The target is a bacterial protein containing a DUF302 domain.

Its sequence is: MPVASFHEYARNLSDHLHETLRSGQAKTLVLEVDQRSVTRGQISGLLTFEDQSELHFREFIDVSQPEPKLAFAYHYQGAERELIFRYDNAAHRPSLAIYPHKHIETAVVECPVPTLAGVIDEILKRREL

The site considered here combines a helical surface with a neighboring stretch of beta strand. The binder is a 63-residue minibinder whose starting form cannot be placed on the target with confidence. Every structure, gain, loss and tie described here is computed, not measured.

The starting sequence is: MKVRYRAEFIYEPSRVSLRIVDLNDGRSFFIDFPHESEEEGDRVFEEARDFMWDFFEERLRRQ

The two are predicted to dock like this:
């Protein structure tokens, strides 16, 4: 369902993050909200899991746009801060400037636009026995 | 209008803790929501979450 405001977007995203805490699969959530206008703002934060791994996330949003998520970064690291994976759409090099991409151990690959909920699901599946 | 805050939300076995920091002036508010059971914990968690959003909405409305 489309949303009319950045506040509504941020609230919806936060509700999903809180489900991860409620389920006991995550221990803490730090959430930073920087609303810049009715339609525009940044949401960032940190989700810490029971094994001390961390998901750092950031989204820059303009709900007035056809593709509201203007920029994003989702960085999952282990307890020793080692990178496990990262998704972002930052322009690191001219050849990748427009497309979302995923960083893995030895490669950067193009990918569909991820969602924070999908990234969390990937983390939880990864942490299964 | 610029509303900036950090909310630190911690779920523990016997309480839910919420710390809210207004990033414009650095003032912080810390609230503990104690509970005695998993069932009570779920309700307390929802209360803490709703308090956080009520806090944010109040600041937005005043700005």
């Amino acid at each position: 369902m489309p949303v009319a405001s950045f506040h509504e977007y941020a609230r919806n995203l936060s509700d999903h993050l809180h489900e991860t805490l409620r389920s006991g699969q995550a221990k803490t959530l730090v959430l930073e909200v920087d609303q810049r206008s009715v339609t525009r703002g940044q949401i960032s934060g940190l989700l810490t899991f029971e094994d001390q791994s961390e998901l750092h996330f950031r989204e820059f949003i303009d709900v007035s746009q056809p593709e509201p998520k203007l920029a994003f970064a989702y960085h999952y690291q282990g307890a020793e801060r080692e990178l496990i994976f990262r998704y972002d759409n930052a322009a690191h090099r001219p050849s990748l400037a427009i497309y979302p991409h995923k960083h893995i151990e030895t490669a950067v690959v193009e990918c569909p636009v991820p969602t924070l909920a999908g990234v969390i699901d990937e983390i939880l599946k990864r942490r299964e026995l | 209008m610029k509303v900036r805050y950090r909310a630190e939300f911690i779920y523990e076995p016997s309480r839910v803790s919420l710390r809210i920091v207004d990033l414009n002036d650095g003032r912080s508010f810390f609230i503990d929501f104690p509970h005695e059971s998993e069932e009570e914990g779920d309700r307390v968690f929802e209360e803490a979450r709703d308090f956080m959003w009520d806090f944010f909405e109040e600041r937005l409305r005043r700005q």

Each candidate carries one or more replacements in the binder and is compared with the parent sequence, the best design up to that point.

What is the predicted net effect of valine 3 to isoleucine, in the binder's first strand, where no contacts can yet be assigned? Essentially none. The slightly larger side chain leaves the placement uncertain, and the parent sequence stays.

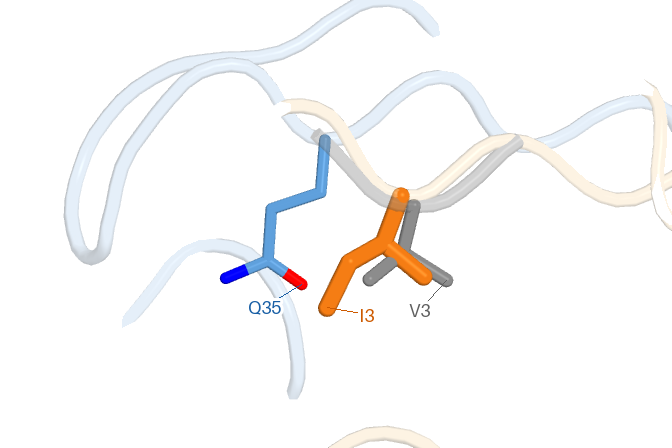
Valine 3 to isoleucine near target Gln35, with the old side chain in gray, the new one in orange and target residues in blue. Here and below, any dashes link polar atoms that lie close in one sampled model; the text goes by what most predictions agree on, which may be fewer bonds.

What should we expect from arginine 4 to lysine with phenylalanine 9 to aspartate, both in that unplaced strand? Binding is likely impaired. Neither design has a reliable pose, so contacts cannot explain the loss or assign it to either replacement.

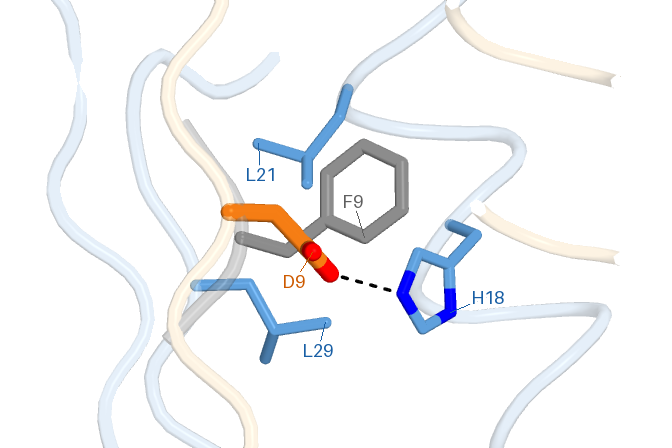
Phenylalanine 9 to aspartate, with target His18, Leu21 and Leu29.

Is alanine 7 to arginine in the strand, with leucine 23 to glutamate in a loop, favorable or unfavorable? Unfavorable, by prediction. Both put charge in place of a nonpolar side chain, but with no dependable contacts before or after, the cause is unclear.

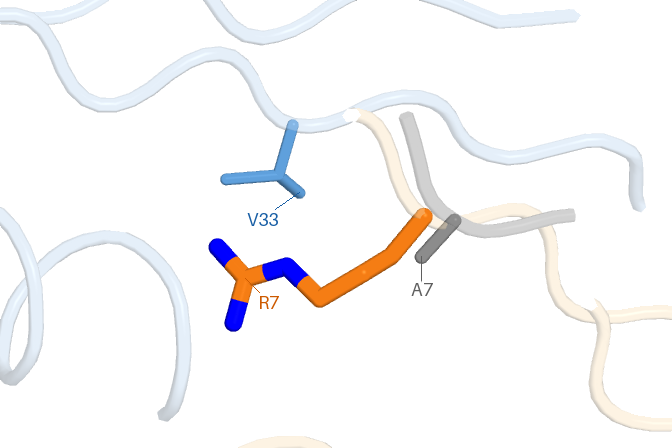
Alanine 7 to arginine near target Val33, with the old binder laid onto the new pose.

Does tyrosine 5 to tryptophan in the strand, with arginine 49 to lysine in the helix, impair this still unplaced binder? No, predicted binding improves, and this becomes the parent sequence. A definite pose emerges: binder Trp5 lies against target Val33 and hydrogen-bonds to it backbone to backbone, while binder Lys49 forms a salt bridge with target Asp15 and touches His18. Either replacement, or both, could be responsible.

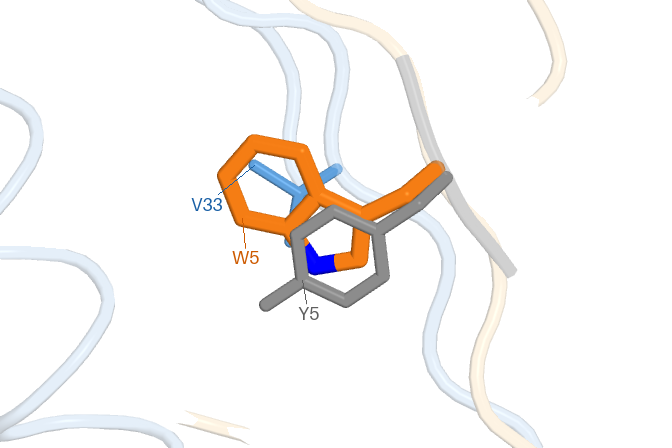
Tyrosine 5 to tryptophan, with target Val33.

Is tryptophan 5 to phenylalanine, at that contact with target Val33, bad news? No, predicted binding rises greatly, and the replacement is carried forward. Both interactions with Val33 remain, and binder Phe9, Met52 and Phe56 now reach target Leu29, Leu31 and Val33, respectively. The smaller, wholly nonpolar ring probably lets the binder's strand and helix settle together against this hydrophobic row.

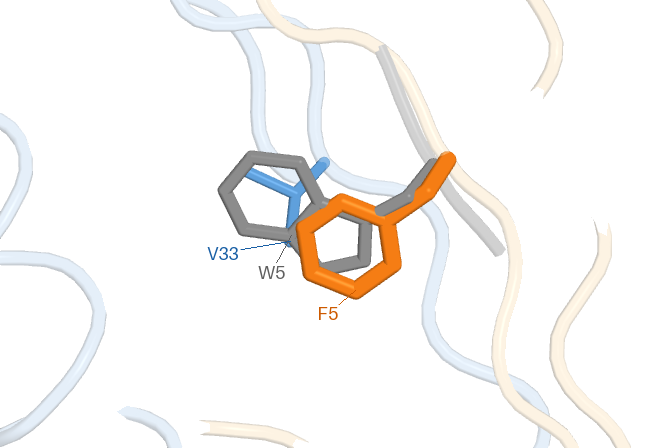
Tryptophan 5 to phenylalanine, with target Val33.

What is the net effect of phenylalanine 9 to asparagine, where the ring nestles among target His18, Leu21 and Leu29? A large predicted loss. Asparagine keeps the backbone hydrogen bond to Leu29 and adds a hydrogen bond to His18, but gives up the ring's packing. A small polar group seems a poor filler for this largely greasy space between the target's helix and strand.

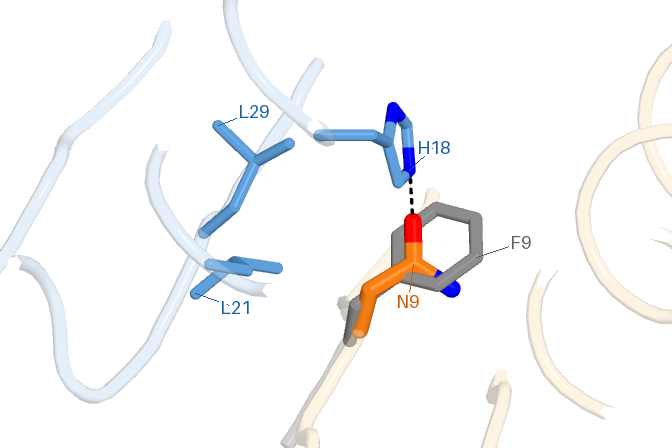
Phenylalanine 9 to asparagine, with target His18, Leu21 and Leu29.

How should phenylalanine 56 to tyrosine fare, at a helix position touching target His7, Val33 and Gln35? Binding is likely improved, and this becomes the parent sequence. The ring still meets His7 and Val33, and a hydrogen bond forms to Gln35, although binder Lys49 loses its salt bridge. The added hydroxyl probably helps because a polar partner lies at the edge of the nonpolar patch.

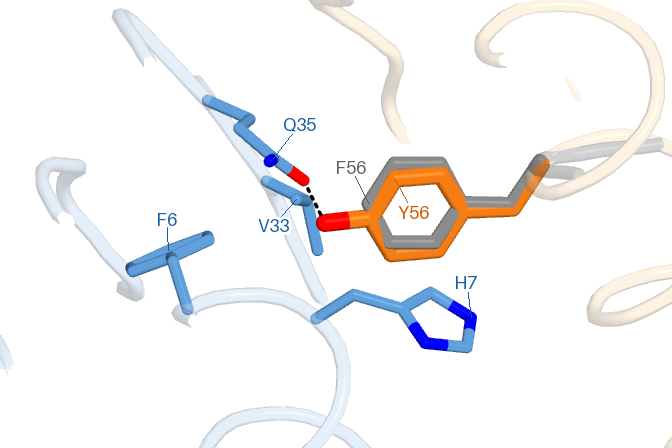
Phenylalanine 56 to tyrosine, with target Phe6, His7, Val33 and Gln35.

Is tryptophan 53 to glutamate favorable, given that this helix residue covers target His7, Ala10 and Arg11? It is predicted to be strongly unfavorable, and the pose becomes uncertain. In this parent sequence, glutamate apparently cannot make up for the broad contact it removes.

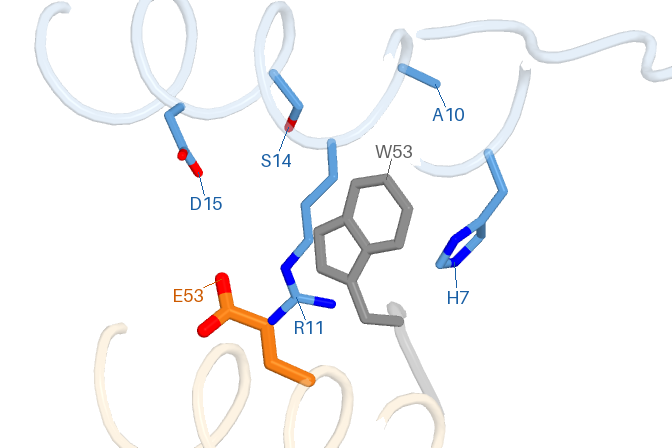
Tryptophan 53 to glutamate, laid onto the earlier pose, with target His7, Ala10, Arg11, Ser14 and Asp15.

Does leucine 60 to tyrosine, late in the helix and against target His7, impair binding? Yes, according to the prediction. Tyrosine keeps His7 and also reaches target Gln35, while the distant salt bridge from binder Asp42 to target Arg22 disappears. The larger ring may nudge the helix, but the contacts do not settle the cause.

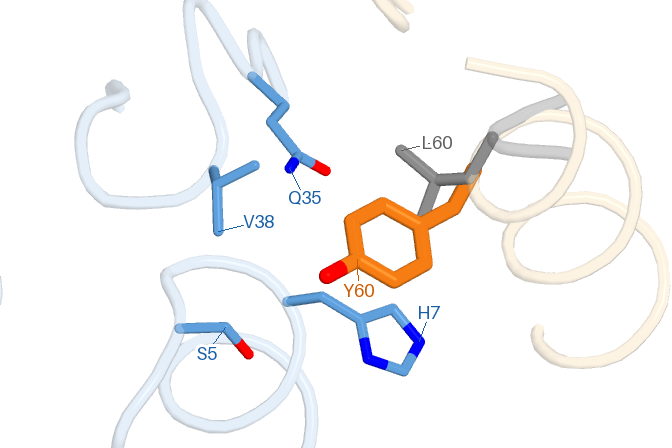
Leucine 60 to tyrosine, with target Ser5, His7, Gln35 and Val38.

Is arginine 4 to lysine bad news on its own, now that the arginine forms a salt bridge with target Glu32 and rests on Asp34? No, the predicted effect is neutral, and the parent sequence stays. Lysine retains only the Asp34 contact, which suggests that this salt bridge contributes little.

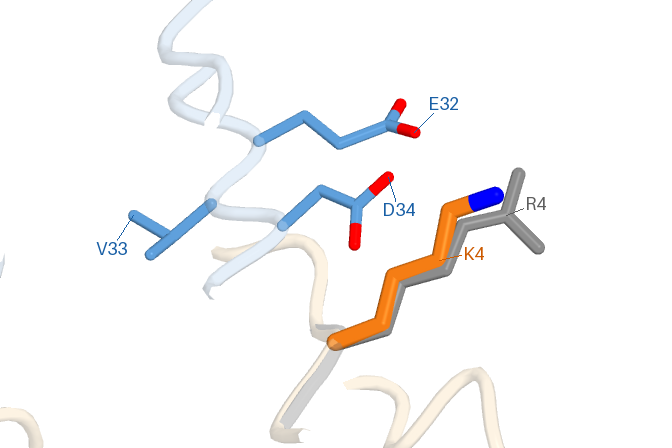
Arginine 4 to lysine, with target Glu32, Val33 and Asp34.

What is the net effect of combining arginine 4 to lysine, beside target Glu32 and Asp34, with tryptophan 53 to glutamate, over His7, Ala10 and Arg11? A large predicted loss, with no trustworthy pose. Since the lysine alone is neutral and the glutamate alone is very damaging, position 53 is the likely cause.

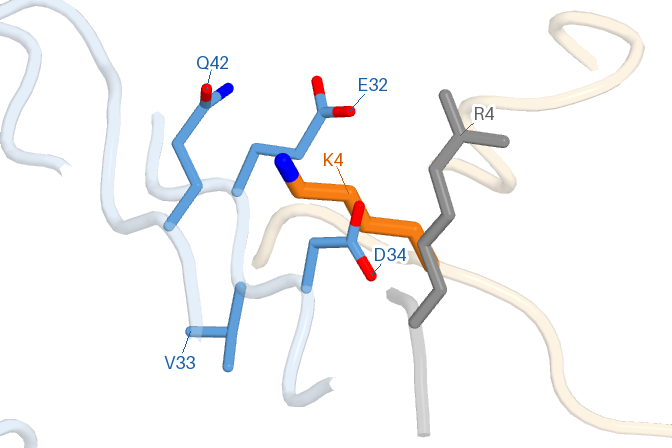
Arginine 4 to lysine, laid onto the earlier pose, with target Glu32, Val33, Asp34 and Gln42.

What should we expect from lysine 49 to methionine, where the lysine leans on target His18? Binding is likely comparable, so lysine stays. Methionine only grazes target Ser14 and Leu29. Nearby, binder Tyr11 trades target Leu21 for Ala26 and Lys27, and binder Phe9 and Phe45 also shed some contact. The gains and losses seem to cancel, and a positive charge here appears dispensable.

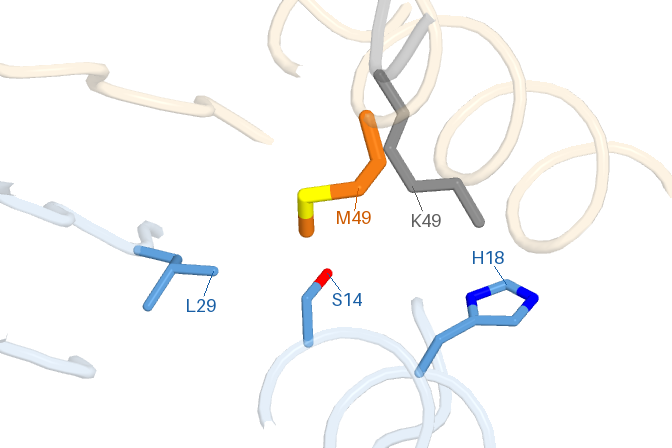
Lysine 49 to methionine, with target Ser14, His18 and Leu29.

Is tryptophan 53 to methionine, over target His7, Ala10 and Arg11, favorable or unfavorable? Neither: it looks neutral in the prediction and is not kept. Methionine loses Ala10 but still touches His7 and Arg11. Binder Lys49 regains its salt bridge to target Asp15 as binder Asp42 loses its own to Arg22. A flexible nonpolar chain can apparently stand in for the aromatic ring.

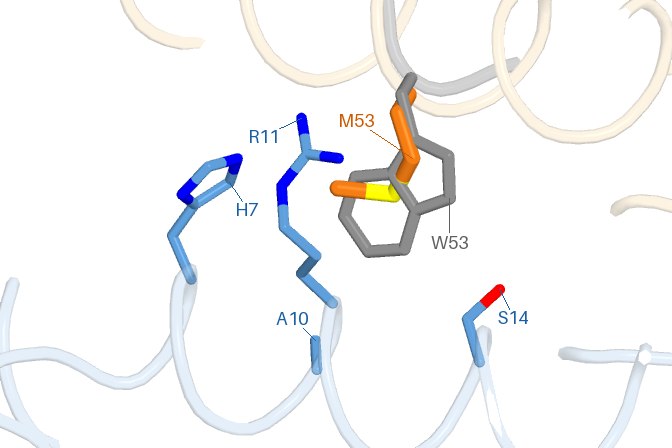
Tryptophan 53 to methionine, with target His7, Ala10, Arg11 and Ser14.

Does glutamate 8 to glutamine, on the strand against target Val30, impair binding? No, predicted binding is left about the same, and the parent sequence stays. The similarly shaped glutamine keeps that contact, so charge seems unimportant here. The salt bridge from binder Asp42 to target Arg22 again lapses at no evident cost.

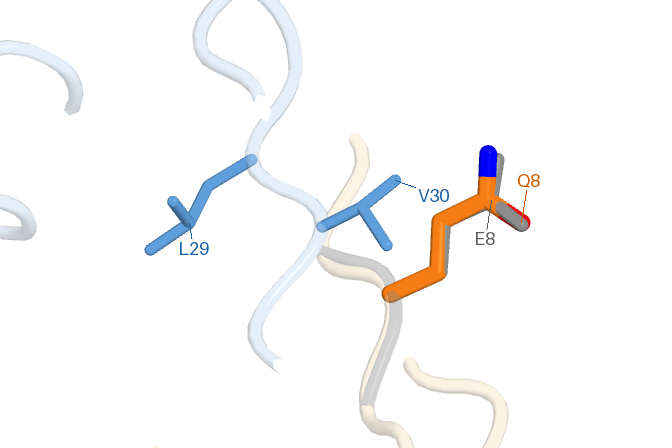
Glutamate 8 to glutamine, with target Leu29 and Val30.

Is it bad news to combine lysine 2 to glutamate, phenylalanine 5 to tyrosine and glutamate 8 to threonine, where the old residues respectively brush target Gln35, hold Val33 and touch Val30? Yes, predicted binding suffers greatly. The pose shifts: binder Tyr5 now makes its backbone hydrogen bond with target Gln35, and binder Ala7 takes over Val33. Binder Glu2 only skims target Arg36, and binder Thr8 skims Leu31 and Glu32. The strand has apparently slipped by two residues, though no single replacement can be blamed.

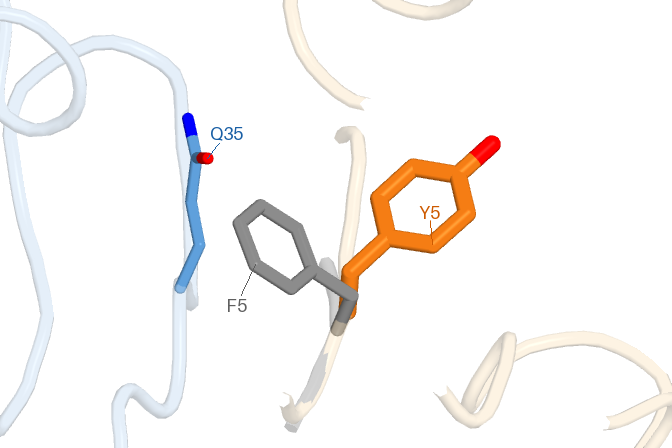
Phenylalanine 5 to tyrosine near target Gln35, with the old binder laid onto the new pose.

What is the net effect of alanine 7 to serine, whose backbone hydrogen-bonds to target Leu31? A predicted loss. That bond survives, but binder Met52 no longer touches Leu31. A hydroxyl may be unwelcome in the nonpolar packing there.

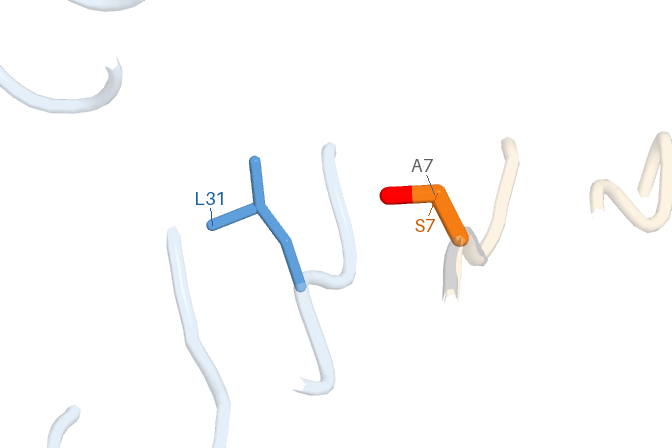
Alanine 7 to serine, with target Leu31.

What should we expect from lysine 2 to histidine, phenylalanine 45 to leucine and tryptophan 53 to glutamate together? The old lysine brushes target Gln35, the phenylalanine meets His18, Leu21 and Arg22, and the tryptophan covers His7, Ala10 and Arg11. Binding is likely improved, and the replacements are all kept. Binder His2 hydrogen-bonds to target Asp34, and binder Leu45 preserves the phenylalanine's contacts. Binder Glu53 hydrogen-bonds to target His7 and forms a salt bridge with Arg11, while binder Glu46 takes over the salt bridge to Arg22.

The glutamate that was so costly earlier thus fits in this setting. Its companions may let the helix sit so that the charge finds a partner, but their separate contributions are unknown.

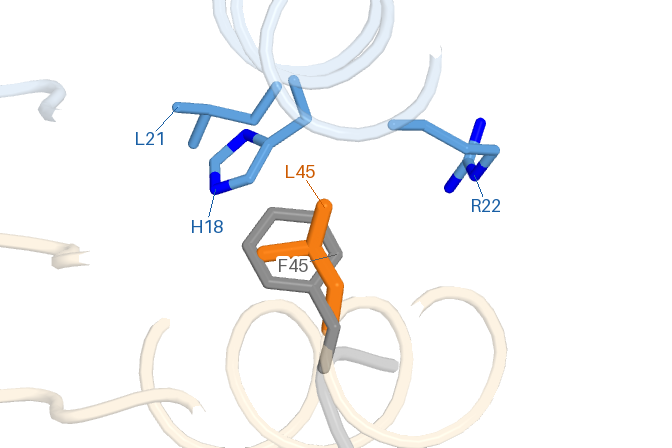
Phenylalanine 45 to leucine, with target His18, Leu21 and Arg22.

This last candidate is the best overall, with a confidently modelled interface and far better predicted binding than the start. It carries His2, Phe5, Leu45, Lys49, Glu53 and Tyr56.

The final sequence is: MHVRFRAEFIYEPSRVSLRIVDLNDGRSFFIDFPHESEEEGDRVLEEAKDFMEDFYEERLRRQ

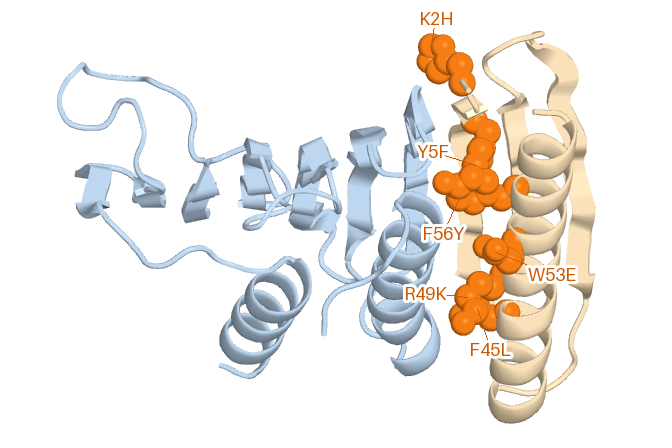
The final complex, with the target in pale blue, the binder in pale orange and side chains that differ from the start as orange spheres.

The predictions favor a binder that pairs a strand with the target's strand and lays a helix alongside. Binder positions 3, 5, 7, 9 and 11 make backbone hydrogen bonds to target Gln35, Val33, Leu31, Leu29 and Lys27, respectively. Within that strand, the preferred side chains are phenylalanine at 5 and 9 and alanine at 7, while positions 4 and 8 tolerate conservative changes.

On the binder's helix, the models favor tyrosine at 56, combining nonpolar contact with a hydrogen bond to target Gln35, and leucine at 60. Nonpolar side chains at 45 and 52 cover target Leu21 and Leu31. Position 53 accepts tryptophan or methionine, whereas glutamate succeeds only alongside the replacements at 2 and 45.

The predictions argue against small polar residues at 7 or 9, the bulkier rings tried at 5 or 60, and changes that shift the strand pairing. Individual salt bridges often come and go at little predicted cost, so the nonpolar fit along the paired strands deserves attention first.